The starting design is a 65-residue minibinder with two helices, aimed at a nucleotidyltransferase domain-containing protein from Thermodesulfobacteriaceae.

Target sequence: MAGLSRRTAPEGPGGGPRYLRALGLRNYQAILFGSFARGDFGETSDVDLLIISEELPRDLRERMEVLSRARLVAPRVEPVGWRPEEWEARKERGDPFIKILEEEGIPLS

Starting binder: MSEAEIEARIRALLRRRDEVLDEIRRYAAQGMEGSPKYRDAWRRKYKLDVKLEYLMEVLAQVRQQ

Predicted complex (target, then binder):
Amino acid sequence: MAGLSRRTAPEGPGGGPRYLRALGLRNYQAILFGSFARGDFGETSDVDLLIISEELPRDLRERMEVLSRARLVAPRVEPVGWRPEEWEARKERGDPFIKILEEEGIPLS
Amino acid sequence: MSEAEIEARIRALLRRRDEVLDEIRRYAAQGMEGSPKYRDAWRRKYKLDVKLEYLMEVLAQVRQQ
């Protein structure tokens, strides 16, 4: 992907960076996963984005509203938001998704 | 997001998961259990499962209010 102009860099692959700016968290980890993370840009591909942050509400209804609002500027982004303790609990349980993220995930933060 | 919007999103993801499961069954019938395509299909299924689990937790919380 040589020759990208600085004009196109803010949009990034599928709007992930634009989504994160709109989300407005001060401290977070963000990881791209799925087909977009592998550079497989199919016309039906969503941009799957994991956000880990202590700033995400514990209340899941409120959390969903926060995550969905940022999709307005980046509608292809499909967010999954976890608080750090939820992320650690999944790692401790051996959730198969964790291995997928370790193998394919691309950090954006 | 309203309860109805959450429910609609869950239904859409369930349909996508069903399609991926059908794809997995077709690959298994073709003897492709060791192929990259089969592995990738299972990975897509797991990612859908994560999204579904998340939304079902949200839906349960919304319904309690």

The binder's second helix lies across hydrophobic target residues, including M64, V80, W82, F97 and I100, while its first helix reaches the target's acidic D46 and E78. All structures and binding effects here are computed predictions, not measurements. Each round mutates the best binder so far, the incumbent.

Round 1 is R16K, at a first-helix arginine that forms a salt bridge with target D46. If the budget only covers variants that improve binding, does R16K qualify?

Prediction: It doesn't; binding is about flat, and the starting design stays. The variant cannot be placed reliably on the target. Lysine keeps the positive charge, but whether it keeps the bridge is unknown.

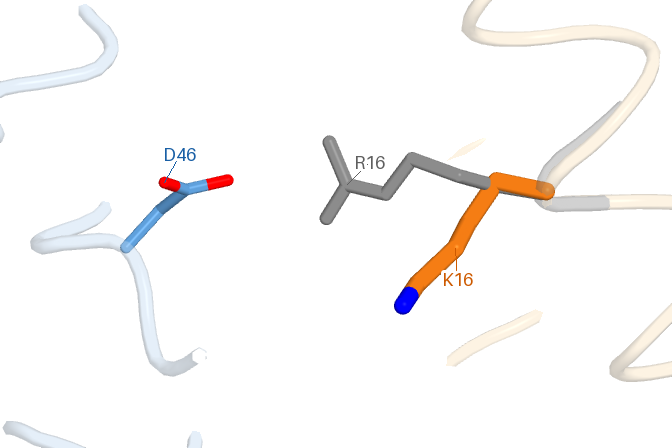
R16K laid onto the earlier design's pose near target D46, with the old side chain gray, the new one orange and the target's residues blue. Each close-up shows one of several predicted models, with close polar atoms joined by dashes; some don't hold up in repeat predictions, and the text doesn't count them.

Round 2 brings L55Y/Q65R. Binder L55 rests against target M64, and the terminal Q65 hydrogen-bonds to target R61. Does the pair improve complementarity at the interface?

Prediction: No, binding is essentially unchanged, and neither mutation is kept. Tyrosine still meets M64, while the new arginine lies against R61, where repulsion between like charges may offset any gain from contact.

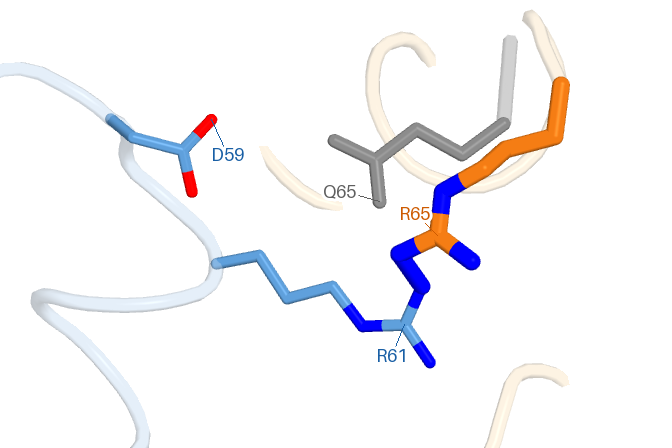
Q65R beside target D59 and R61.

Round 3 tries Y54Q, replacing a second-helix tyrosine that touches target M64. Does this variant show enhanced affinity over the incumbent?

Prediction: No, comparable, so tyrosine stays. The variant's placement is uncertain, but the tie with a smaller, polar residue suggests that tyrosine contributes little here.

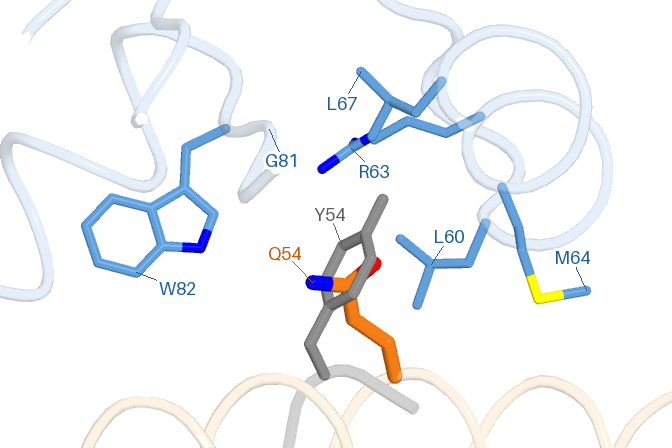
Y54Q among target L60, M64, L67 and W82.

Round 4 combines R16I/K47V/K51L. Binder R16 and K51 form salt bridges with target D46 and D48, respectively, and binder K47 lies against target F33 and F97. Is the effect on affinity positive, negative, or null?

Prediction: Negative, and the incumbent holds. No dependable bound structure emerges. Replacing positive charges with hydrophobic groups probably sacrifices attraction to the target's acidic patch, though no single mutation can be blamed.

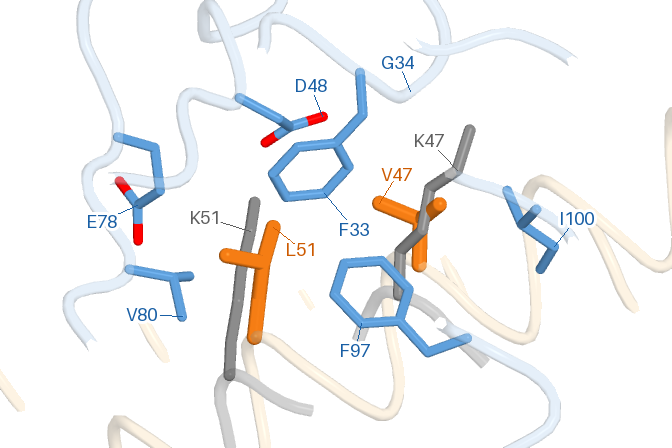
K47V and K51L near target F33, D48, E78 and F97.

Round 5 is Y46H/Y54F/Q61E, all on the second helix. Y46 touches target I100, Y54 touches target M64, and Q61 contacts target L60 and hydrogen-bonds to the backbone there and at R61. Is this variant going to bind worse?

Prediction: No, far better, and it becomes the incumbent. H46 touches target P96 as well as I100, and F54 stays against M64. E61 keeps the backbone hydrogen bonds despite sitting near the target's like-charged D59, and binder K47 gains contact with target D48. Shedding the hydroxyl at position 54 may suit its hydrophobic surroundings, but this round alone cannot divide the credit.

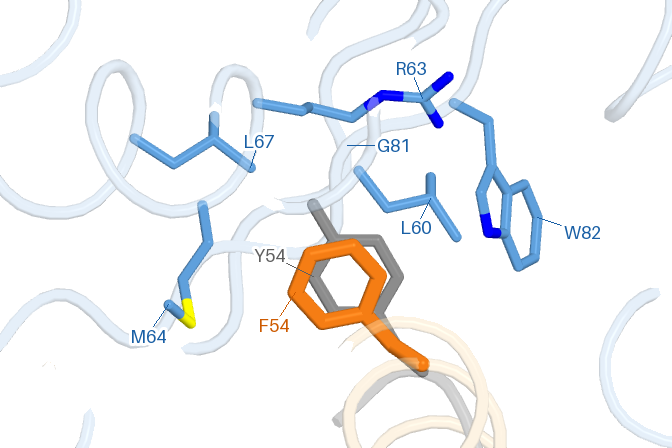
Y54F among target L60, M64, L67 and W82.

Round 6 tests F54Y, restoring the hydroxyl on the ring that meets target M64. With a budget for improvements only, does it qualify?

Prediction: It doesn't; binding drops steeply, and F54 stays. The variant has no trustworthy placement. Since only the hydroxyl differs, phenylalanine clearly matters in this incumbent, probably because the site has little room or no good partner for a polar tip.

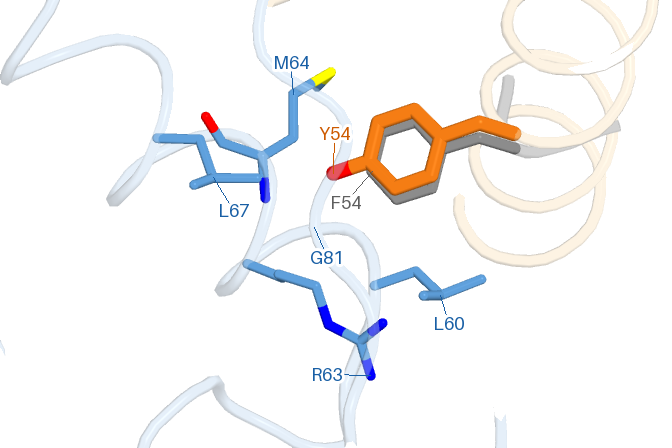
F54Y beside target L60, M64, L67 and G81.

Round 7 introduces H46F/K51N. The histidine touches target P96 and I100, and the lysine now pairs with target D48 and E78. Do these mutations improve the fit to the target?

Prediction: No, binding worsens greatly, and both are dropped. The new contacts cannot be established. A short, neutral asparagine cannot replace lysine's salt bridges, which is one plausible cost, but the larger ring at position 46 could also contribute.

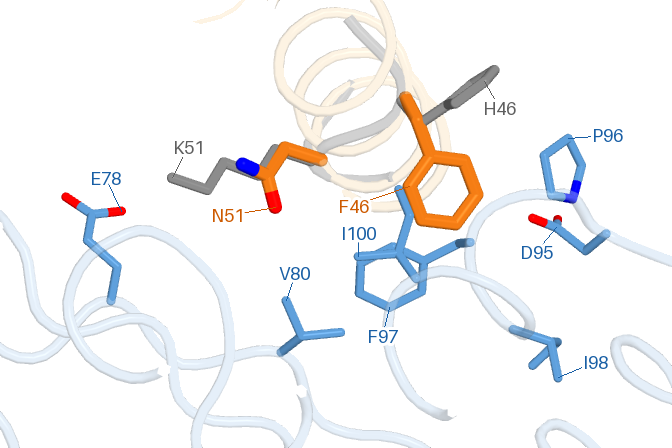
H46F/K51N laid onto the earlier design's pose, near target E78, V80, P96 and I100.

Round 8 makes the mutation F54I, exchanging the ring against target M64 for a branched side chain. Is affinity enhanced over the incumbent?

Prediction: No, sharply diminished, so F54 remains. The bound arrangement is uncertain, but hydrophobicity alone seems insufficient. Isoleucine may lack the reach and flat shape that the site needs.

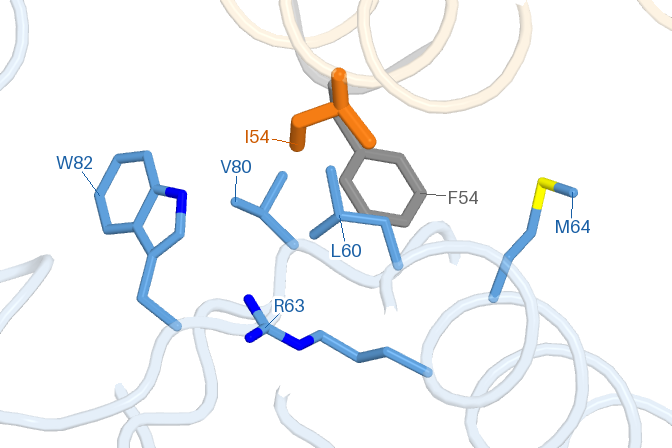
F54I among target L60, M64, V80 and W82.

Round 9 is V50A, at a second-helix valine that sits against target V80, W82 and F97. Is its effect on affinity positive, negative, or null?

Prediction: Strongly positive, and V50A joins the incumbent. Alanine touches only F97. Binder R9 now lies against target E78, while binder K51 loses its bridge to that residue. Binder K47 leaves target D48, reaching target I100 and hydrogen-bonding to the backbone of target F33. A likely reading is that valine crowds the interface and alanine lets the helix settle better.

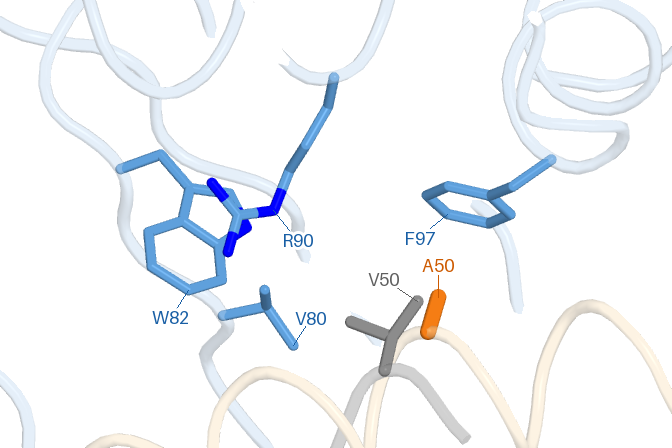
V50A facing target V80, W82, R90 and F97.

Round 10 tries L13K, at a first-helix leucine with no consistent target contact. Is this variant going to bind worse?

Prediction: Yes, worse, and leucine stays. The lysine forms a salt bridge with target E78, but binder R9 no longer nestles against E78. Binder K47 loses its hydrogen bond to target F33, and binder F54 loses contact with target W82. The added bridge may pull the binder out of a better arrangement.

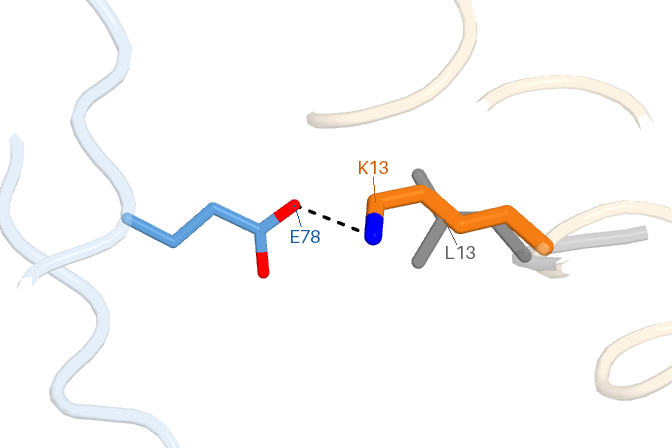
L13K beside target E78.

Round 11 brings A50I, at the alanine touching target F97. Does it earn a place in a budget reserved for better binders?

Prediction: It doesn't; binding falls a long way, and A50 is retained. Isoleucine touches target V80, W82 and F97, just as valine does. Meanwhile, binder R9, K47 and K51 lose their packing against target E78, I100 and F33, respectively. Both branched residues trail alanine, suggesting that bulk here props the surfaces apart.

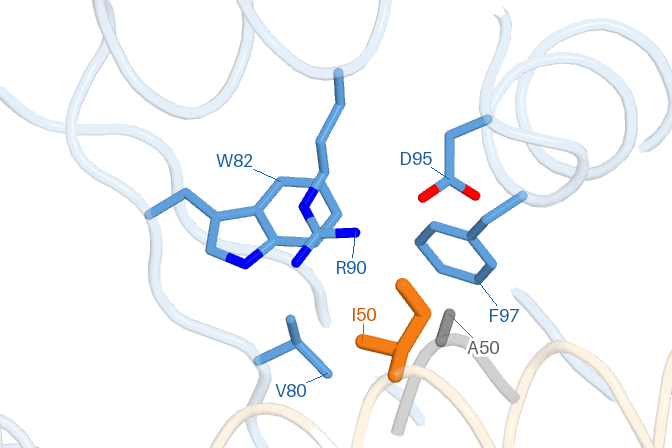
A50I facing target V80, W82 and F97.

Round 12 combines A50K/K51R/E53L. A50 touches target F97, K51 touches target F33 and pairs with D48, and E53 pairs with target R90 close to the target's acidic D95. Does the combination improve complementarity?

Prediction: No, binding is far worse, and the incumbent stands. There is no reliable structure to inspect. A long, charged residue in the apparently tight space at position 50 is a reasonable suspect, but its effect cannot be separated from the others.

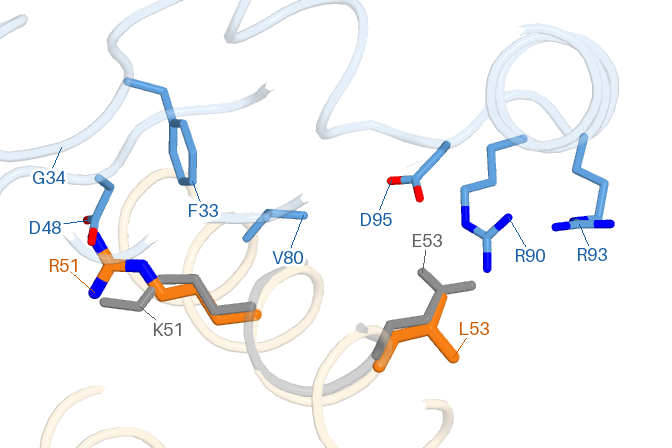
E53L and K51R laid onto the earlier design's pose, near target F33, D48, R90 and D95.

Round 13 is R39K/E53D/E61Q. R39 forms a salt bridge with target E103, E53 does so with target R90, and E61 rests on target L60 near D59. Does the variant show enhanced affinity?

Prediction: No, comparable, so nothing carries forward. K39 makes no lasting contact, while D53 keeps the R90 bridge and remains near target D95. Q61 touches D59 and L60 and hydrogen-bonds to the L60 backbone. A lost bridge and relief from repulsion may cancel, or each may matter little.

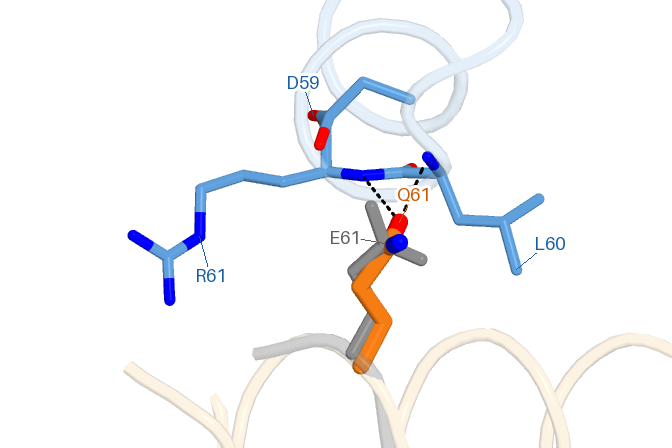
E61Q beside target D59, L60 and R61.

Round 14 tests F54Y/E61Q. In this incumbent, F54 is surrounded by target M64, L67, V80, G81 and W82, and E61 lies against target L60. Is the effect on affinity positive, negative, or null?

Prediction: Strongly negative, and the pair is discarded. Its position on the target is unresolved. Tyrosine is the likelier cause, since F54Y alone is damaging in round 6 and E61Q is part of a neutral combination in round 13.

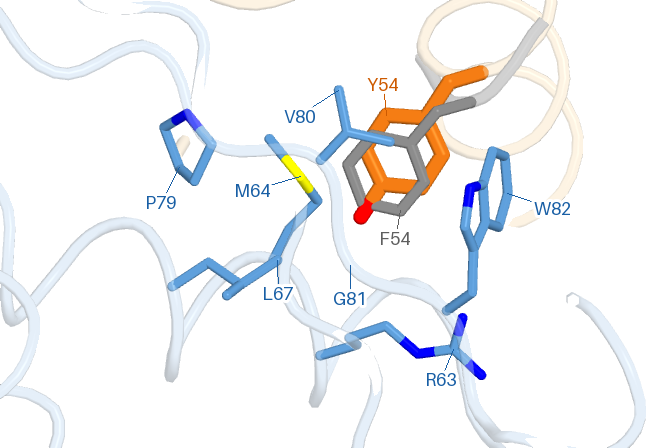
F54Y among target M64, L67, V80, G81 and W82.

Round 15 introduces R43E/F54W/E57N. R43 touches target I100 and pairs with target E103 and E104. F54 occupies the hydrophobic pocket by target M64, and E57 touches target W82 while pairing with target R90. Will this variant bind worse?

Prediction: Yes, far worse, leaving the incumbent in place. No convincing complex is found, and each mutation could hurt. Glutamate would face other acids, tryptophan may overfill the pocket, and asparagine gives up a salt bridge.

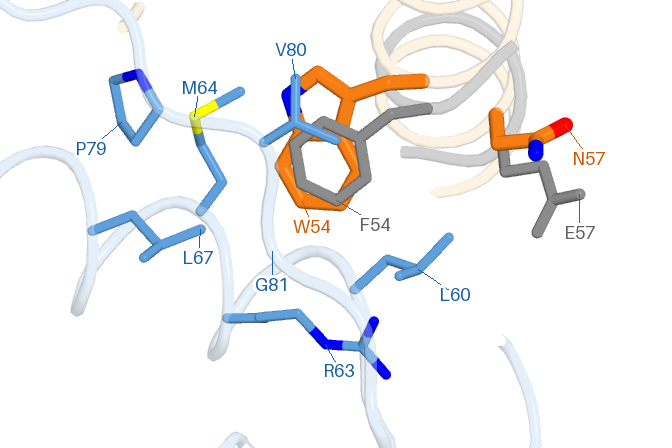
F54W and E57N near target L60, M64, L67 and V80.

Round 16 tries R9E/H46Y/E57N. R9 pairs with target E78, H46 meets target P96 and I100, and E57 contacts target W82 and R90. If only improved binding is worth paying for, does this set qualify?

Prediction: It doesn't; binding goes down sharply, and the set is dropped. Its contacts are uncertain. Reversing the charge opposite E78 and removing the charge opposite R90 are plausible costs, while the tyrosine's own effect is hidden.

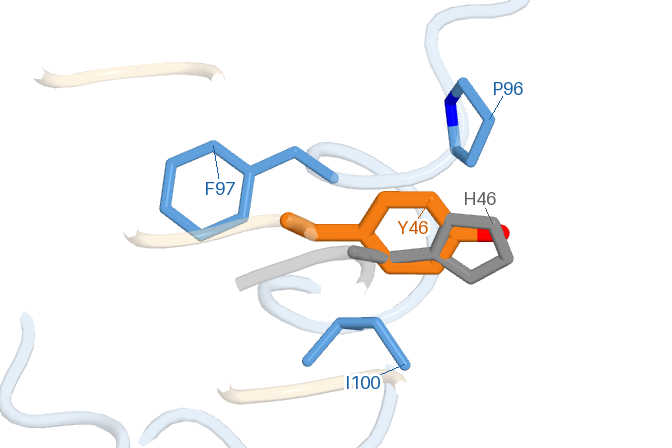
H46Y beside target P96, F97 and I100.

Round 17 is R43Y/F54L. It replaces the arginine paired with target E103 and E104, along with the ring lying between target M64 and W82. Does it make the interface more complementary?

Prediction: No, binding worsens severely, and the incumbent remains. The variant cannot be positioned with confidence. Tyrosine offers the acids no positive charge, and leucine may fill the pocket poorly, so either or both could be responsible.

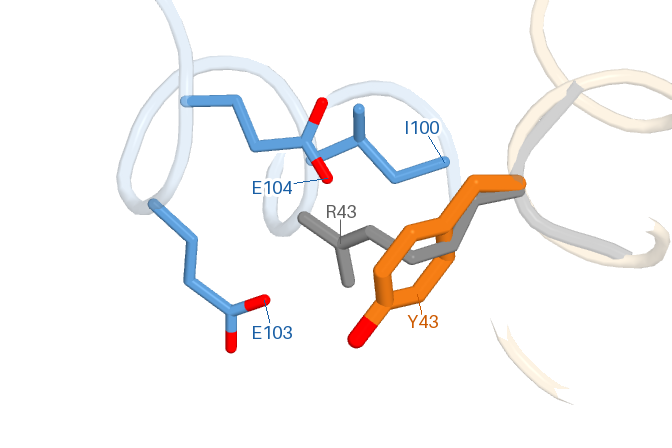
R43Y laid onto the earlier design's pose, near target I100, E103 and E104.

Round 18 brings M1W/R44D. The binder's first residue touches target M64, and its R44 lies against the target's like-charged R38. Is affinity enhanced over the incumbent?

Prediction: No, greatly diminished, and neither mutation is kept. Tryptophan reaches target M64 and R71, while aspartate finds no stable partner. Binder F54 and E57 both lose contact with target W82, and binder R9 loses its packing against target E78. Disturbing these contacts may outweigh anything gained at the edges.

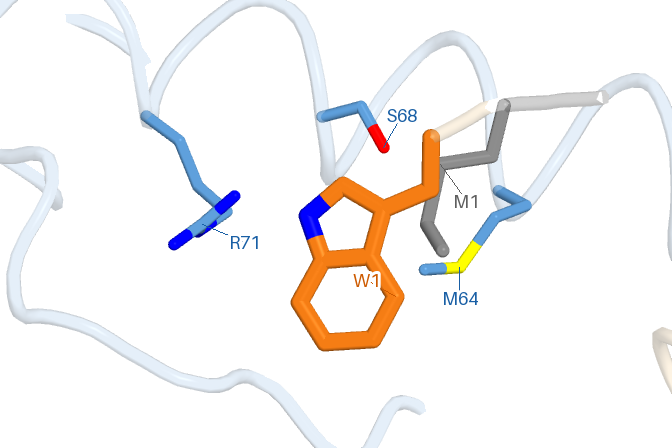
M1W beside target M64, S68 and R71.

Round 19 tests H46Y/E53D. H46 touches target P96 and I100, and E53 forms a salt bridge with target R90 near target D95. Is the effect on affinity positive, negative, or null?

Prediction: Positive, and the variant becomes the incumbent. Y46 keeps the histidine's partners, while D53 stays near D95 but lacks the R90 bridge. Binder R9 loses its packing against target E78, and binder K47 its hydrogen bond to target F33. These contacts do not explain the gain, and neither mutation is tested alone.

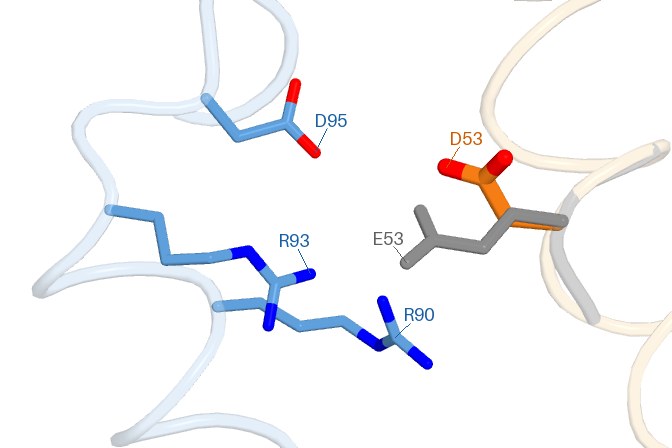
E53D near target R90, R93 and D95.

The round 19 variant is the best design overall, with a confidently modelled interface and far better predicted binding than the start. Its net mutations are V50A/E53D/Y54F/Q61E, since position 46 is back to tyrosine.

Final binder: MSEAEIEARIRALLRRRDEVLDEIRRYAAQGMEGSPKYRDAWRRKYKLDAKLDFLMEVLAEVRQQ

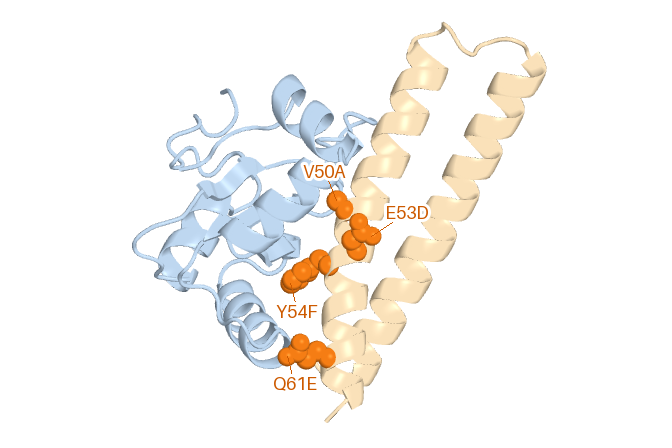
The final complex, with the target pale blue, the binder pale orange and the side chains that differ from the start as orange spheres.

For this target, the predictions most clearly favor a helix with phenylalanine at binder position 54 and alanine at 50. The ring fits among target M64, L67, V80, G81 and W82, and the small alanine faces target F97. Tyrosine or isoleucine at 54, and valine or isoleucine at 50, are predicted to bind far more weakly, even where they touch more of the target.

Around that core, the favored designs offer positive side chains to the target's acids. Binder R9 meets target D46 and E78, binder K51 meets target D48, and binder R39, R43 and K47 serve target E103 and E104. The case for keeping these charges is less direct, because they are only ever removed in combination with other mutations. Tyrosine or histidine at binder position 46 covers target P96 and I100, and binder E57 lies against target W82. Position 53 appears to accept either acid, and position 61 either glutamate or glutamine against the target's L60 backbone.

The predictions argue against crowding position 50, altering the ring at 54, stripping or reversing several interface charges together, or adding a peripheral contact at the expense of the packing around target W82.